# Reading the interface between a minibinder and LpoB

The target is the penicillin-binding protein activator LpoB from Xenorhabdus nematophila: CVLPEATQQPAPVTPVEPKEKQETTPIEPSEKVLQPPKIQSINWNGIVQPLIEEMAKAHGVETGKVLLVDSVKNNTNGSLRTLKATEAIIDAISNKHIFQIVSRSQIHLARQALGLSTEDSLGLRSKSIGLARYLSADYVLYSVVSSNKGQRDLEMQLMLVKTGEILWSGHRDIN

The starting design is a minibinder of 64 residues: SEAARRRRMLQRNLRVSEELIRELERHLEENKRAGRMTEKQIRFIEDLIRQLKARRDEVRAALA

The site on LpoB combines helical residues, including Leu114, Arg125, Ser126, Ile129 and Arg133, with loops around Leu122 and Ile166. The binder's first helix sets Leu20 against Arg125 and Ser126, while its second brings Phe44 and Leu48 to Arg133. Throughout, residues numbered above 100 belong to the target, and the rest to the binder unless stated otherwise. All structures and binding outcomes here are computed, and none is measured.

## p.Gln51Pro

What happens when p.Gln51Pro puts a proline into the second helix? The design ranks far better than the start and becomes the best design so far.

Gln51 hydrogen-bonds to Arg133, whereas proline only grazes Arg133 and Lys162. Elsewhere, His27 gains hydrogen bonds to Glu119 and Ser121, while Leu24 leaves Ser126 and Gln41 loses its bond to the Ala113 backbone. Proline often bends helices and may shift how the binder sits, but the local contacts do not explain so large a gain.

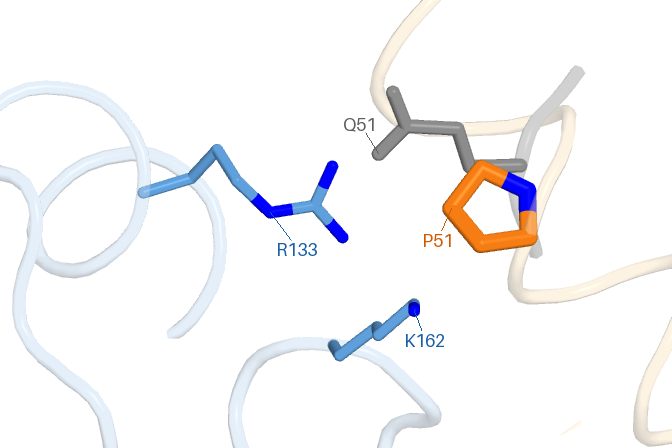
The p.Gln51Pro mutation, with the old side chain in gray, the new one in orange, and target Arg133 and Lys162 in blue. These views use one predicted model apiece and draw its polar contacts as dashes; the text goes by what most predictions agree on, which may be fewer bonds.

## p.Pro51Ile

How does a branched hydrophobic residue compare at the same position? With p.Pro51Ile, predicted affinity falls, and proline stays.

Isoleucine rests against Thr163, replacing proline's faint contacts. On the other helix, Val16 gains packing with Ile166, but the hydrogen bonds from Arg12 to Ser169 and from His27 to Glu119 disappear. Position 51 may matter more for the binder's overall placement than for its own packing.

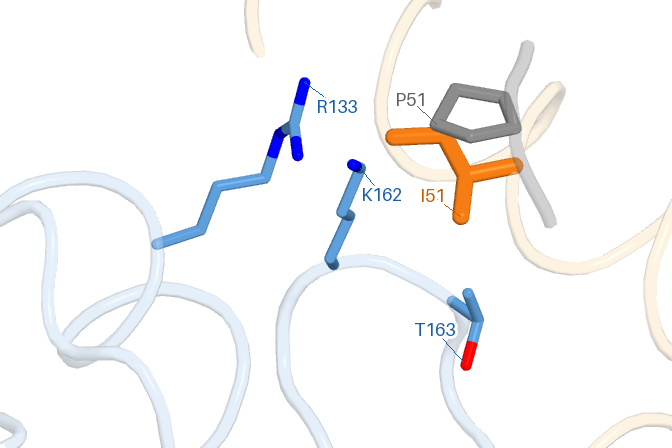
The p.Pro51Ile mutation beside target Arg133, Lys162 and Thr163.

## p.Arg12Asp, p.Leu20His and p.Leu48Gln

What do p.Arg12Asp, p.Leu20His and p.Leu48Gln do together? The variant is expected to be a far weaker binder and is set aside.

Beforehand, Arg12 lies against Ile166 and bonds to Ser169, Leu20 meets Arg125 and Ser126, and Leu48 meets Arg133. Afterward, the binder cannot be placed reliably. Reversing a charge and making two hydrophobic contacts polar could each hurt, and this trial cannot separate them.

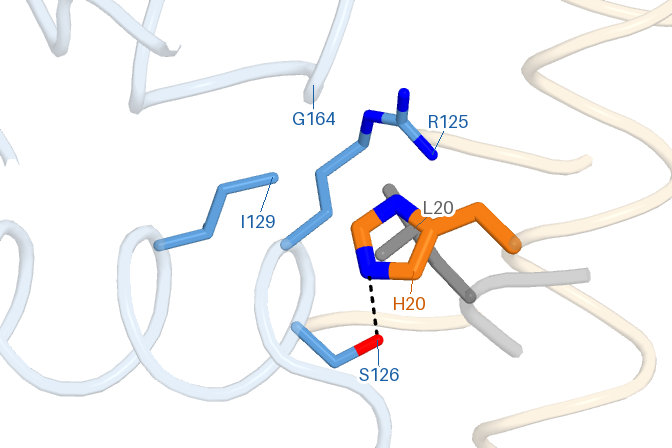
The p.Leu20His mutation among target Arg125, Ser126, Ile129 and Gly164.

## p.Pro51Tyr

How does an aromatic ring fare at position 51? The p.Pro51Tyr variant ranks far worse, so proline is retained.

Proline's light touch on Arg133 and Lys162 gives way to a complex too uncertain to interpret. Tyrosine may be too bulky here, and any backbone shape that proline imposes would also be lost.

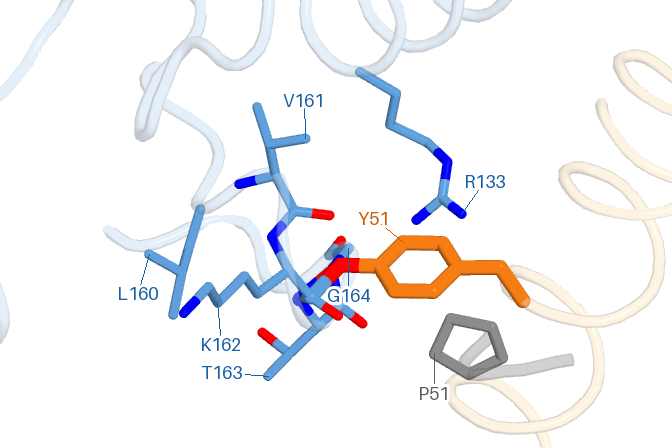
The p.Pro51Tyr mutation with target Arg133 and the stretch from Leu160 to Gly164.

## p.Arg12Gln, p.Val16Ile and p.Arg26Asn

What follows when p.Arg12Gln, p.Val16Ile and p.Arg26Asn alter the first helix? The result is inferior by the score, and none of these mutations is kept.

Gln12 still lies against Ile166 but lacks arginine's bond to Ser169. Ile16 settles onto Arg125 and Ile166, which valine only brushes, and position 26 has no lasting contact either way. Asn13 also loses its packing with Glu165, and His27 parts from Glu119. These losses may outweigh the added packing, though no single mutation can be blamed.

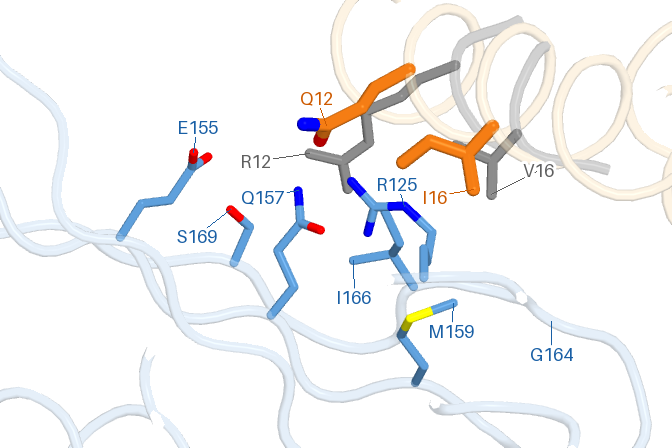
The p.Val16Ile and p.Arg12Gln mutations near target Arg125, Met159, Ile166 and Ser169.

## p.Glu30Ile

Does it matter if p.Glu30Ile exchanges an acid for a hydrophobic side chain? Predicted affinity is about the same, and the best design so far keeps Glu30.

Both residues only skim Ser121. Glu23 gains packing with Ser126, and Arg26 bonds to the Ser121 backbone, without evident benefit. Position 30 appears to lie at the rim of the interface.

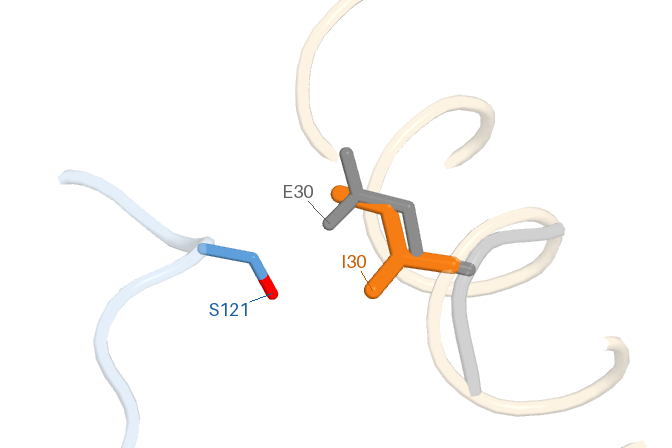
The p.Glu30Ile mutation next to target Ser121.

## p.Leu48Asp

What does a negative charge do at position 48? With p.Leu48Asp, predicted affinity falls sharply, and leucine stays.

Leu48 lies against Arg133, while the aspartate variant has no dependable bound arrangement. An acid might seem a natural partner for arginine, but arginine also offers a hydrocarbon stem, and Ile129 is close by. The likely requirement is nonpolar packing, which a short, charged side chain supplies poorly.

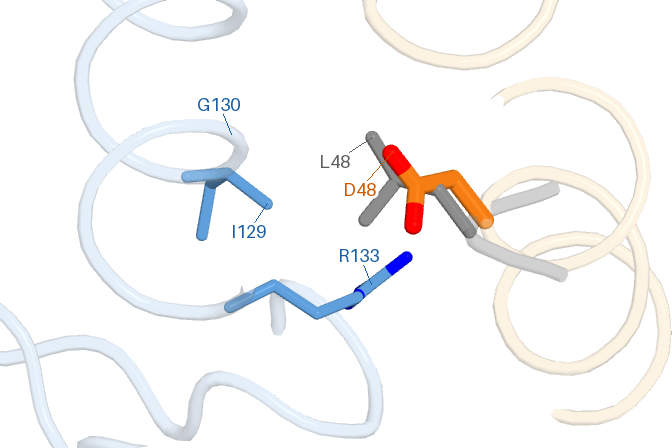
The p.Leu48Asp mutation facing target Ile129, Gly130 and Arg133.

## p.Ser17His, p.Leu20Lys and p.Asn31Val

Where does the combination of p.Ser17His, p.Leu20Lys and p.Asn31Val land? It ranks far worse and is dropped.

Ser17 makes only slight contact with Thr163, as Asn31 does with Glu119 and Ser121, while Leu20 sits firmly on Arg125 and Ser126. The variant yields no trustworthy complex. Lysine beside the positive Arg125 is a plausible cause, although the other mutations may contribute.

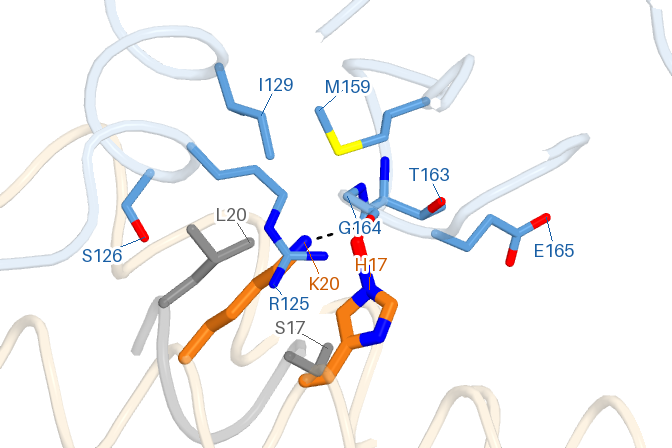
The p.Leu20Lys and p.Ser17His mutations near target Arg125, Ser126, Ile129 and Thr163.

## p.Glu23Asp, p.His27Met and p.Pro51Val

How does the binder respond to p.Glu23Asp, p.His27Met and p.Pro51Val? It is expected to be a slightly weaker binder, so the best design so far stands.

Glu23 hydrogen-bonds to Ser126 and the Gly123 backbone, which the shorter Asp23 scarcely reaches. Met27 gives up histidine's contacts with Glu119, Ser121 and Leu122 and merely brushes Leu116, while Val51 meets Thr163. New packing by Met9 on Ile166 and Trp168, and a salt bridge from Arg12 to Glu155, may cushion the losses.

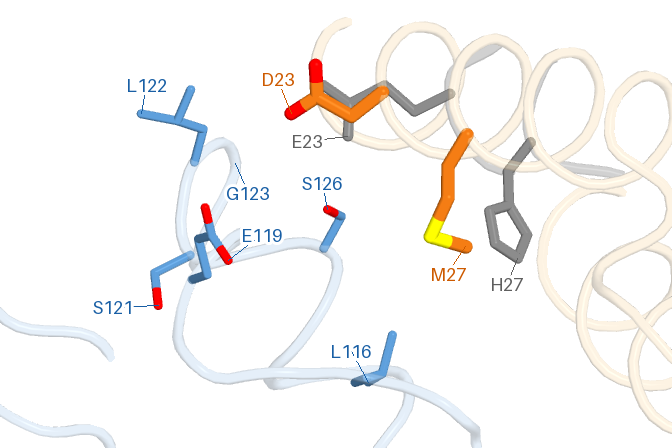
The p.Glu23Asp and p.His27Met mutations with target Leu116, Glu119, Ser121, Leu122, Gly123 and Ser126.

## p.Glu23Met

What if p.Glu23Met keeps a long side chain but removes its charge? The variant is far inferior by the score and is not carried forward.

The modelled complex becomes unreliable, so the new contacts are unknown. Methionine cannot reproduce the carboxylate's hydrogen bonds to Gly123 and Ser126, which suggests that this position needs a good hydrogen-bond acceptor more than it needs length.

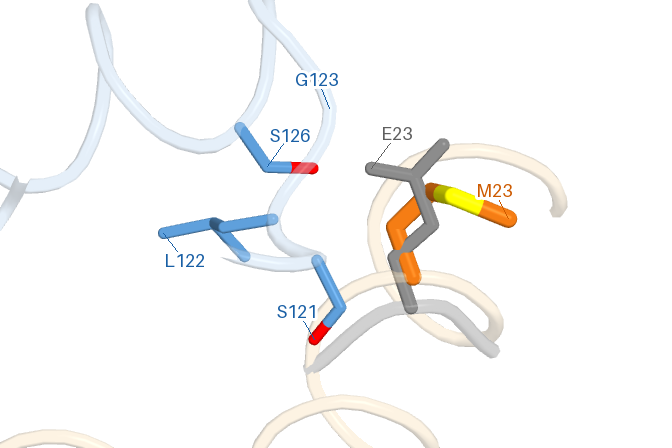
The p.Glu23Met mutation beside target Ser121, Leu122, Gly123 and Ser126.

## p.Leu20Ser

What is the effect of a small polar residue at position 20? The p.Leu20Ser variant ranks far worse, and leucine remains.

Leucine covers Arg125 and Ser126, whereas with serine no convincing placement emerges. Because this mutation comes alone, it supports the inference that position 20 needs hydrophobic bulk. The combinations containing histidine or lysine here fit that reading.

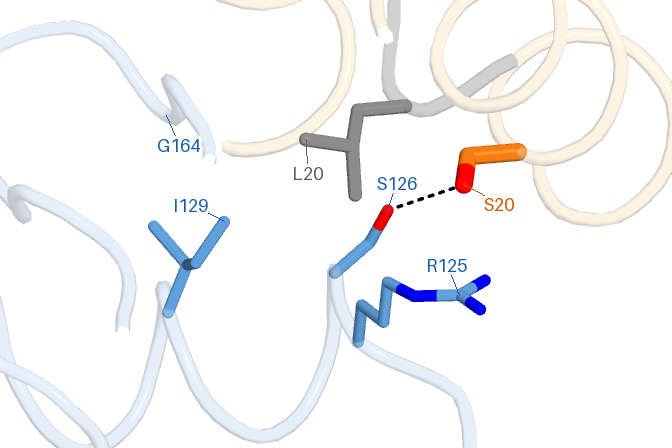
The p.Leu20Ser mutation among target Arg125, Ser126, Ile129 and Gly164.

## p.Ile45Phe

What comes of adding a ring to the second helix through p.Ile45Phe? Predicted affinity rises, and this becomes the best design so far, with Pro51 retained.

Ile45 has no persistent target contact, while phenylalanine just reaches Leu114 and Leu116. Leu24 now nestles against Leu122 and Ser126, and Gln41 regains its bond to the Ala113 backbone, although His27 loses its bonds to Glu119 and Ser121. The ring suits its leucine neighbours, but its touch is so light that the benefit may come from reseating the binder.

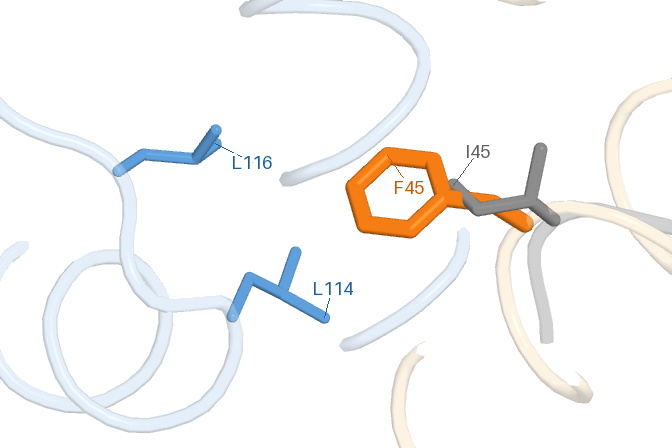
The p.Ile45Phe mutation near target Leu114 and Leu116.

## p.Met9Tyr

And a ring early in the first helix, through p.Met9Tyr? This variant ranks worse and is set aside.

Met9 hardly meets Ile166, whereas tyrosine lies against Glu165 and hydrogen-bonds to it and to the Ile166 backbone. Binder Thr38 and Lys40 also reach target Pro4 and Val2, respectively. However, Arg12 loses its packing with Ile166, and Arg55 its packing with Glu165. The new contacts may come at the expense of more useful ones.

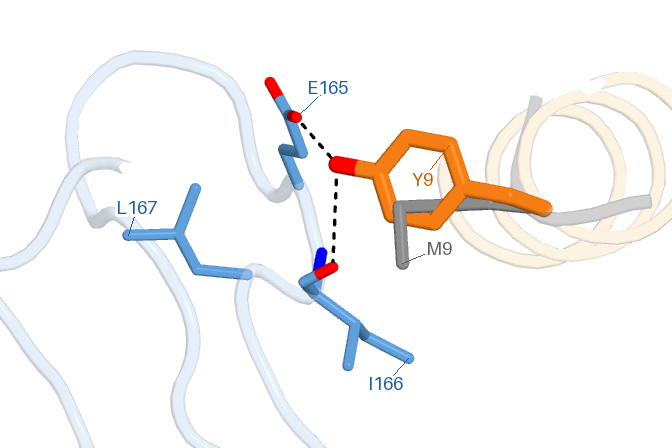
The p.Met9Tyr mutation alongside target Glu165, Ile166 and Leu167.

## p.Leu20Met, p.Arg26Glu and p.Phe44His

What is the net effect of p.Leu20Met, p.Arg26Glu and p.Phe44His? The design ranks about level with the best design so far and does not replace it.

Leu20 at this stage contacts Arg125, Ser126, Ile129 and Gly164; methionine keeps Arg125 and Gly164 and adds Met159. His44 preserves phenylalanine's packing with Leu114, Arg133 and Tyr134 and adds a bond to the Gly130 backbone. Position 26 stays unengaged. Retaining a hydrophobic chain and a ring seems acceptable, though opposing effects could be cancelling.

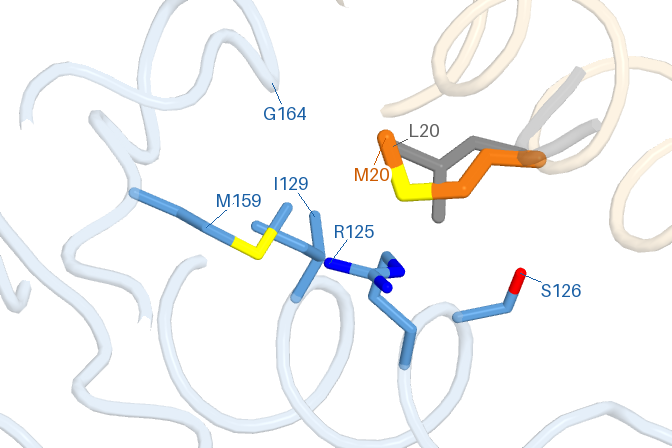
The p.Leu20Met mutation with target Arg125, Ser126, Ile129, Met159 and Gly164.

## p.Met9Tyr, p.Leu20Met and p.Glu23Asp

How do p.Met9Tyr, p.Leu20Met and p.Glu23Asp behave in one design? The combination is slightly superior by the score, and all three are kept.

Tyr9 hydrogen-bonds to Glu165, replacing methionine's faint contact with Ile166. Met20 holds Arg125 and Ile129 but not leucine's other partners, and Asp23 preserves glutamate's bond to Ser126. Val16 gains packing with Ile166 and Phe44 with Gly130, while Asn13 loses it with Glu165 and Leu52 with Thr163. Since Tyr9 alone ranks worse, the small gain can be credited only to the set.

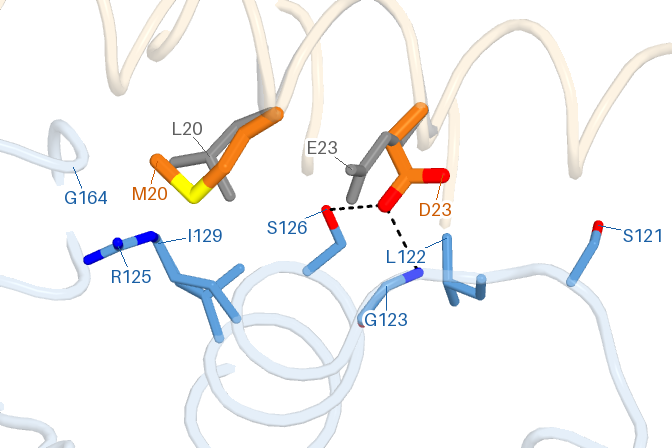
The p.Leu20Met and p.Glu23Asp mutations near target Gly123, Arg125, Ser126 and Ile129.

## The overall best design

The best design carries p.Met9Tyr, p.Leu20Met, p.Glu23Asp, p.Ile45Phe and p.Gln51Pro. It ranks far better than the start, and its interface is predicted with confidence.

Its sequence is: SEAARRRRYLQRNLRVSEEMIRDLERHLEENKRAGRMTEKQIRFFEDLIRPLKARRDEVRAALA

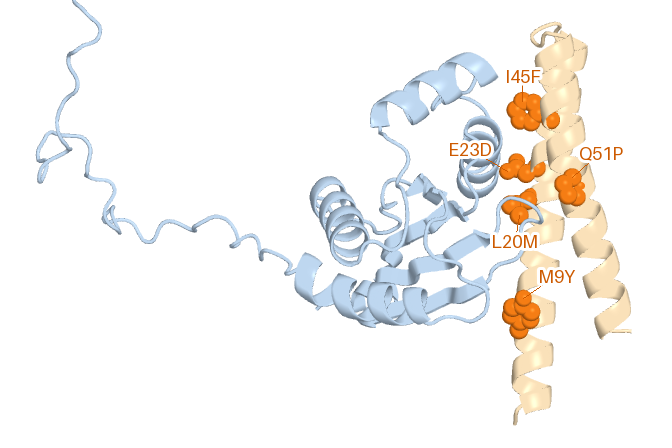
The whole final complex, with LpoB in pale blue, the binder in pale orange, and side chains that differ from the start as orange spheres.

## What LpoB wants from a binder

The predictions favor a hydrophobic centre: leucine or methionine at binder position 20 against Arg125 and Ile129, and leucine at 48 against Ile129 and Arg133. Beside it, they favor glutamate or aspartate at 23 to accept a hydrogen bond from Ser126. Proline at 51 and phenylalanine at 45 each raise predicted affinity despite little direct contact.

In the modelled interface, a ring at 44 covers Leu114, Arg133 and Tyr134, and Leu24 and His27 rest on Leu122. Tyr9, Arg12, Asn13, Val16 and Arg55 line the loop around Glu165 and Ile166, though most of these positions are not tested alone.

The predictions disfavor serine at 20, aspartate at 48, methionine at 23, and tyrosine or isoleucine in place of Pro51. Histidine and lysine at 20 are suspect too, but appear only in combinations. An added contact is best weighed against what the rest of the interface gives up.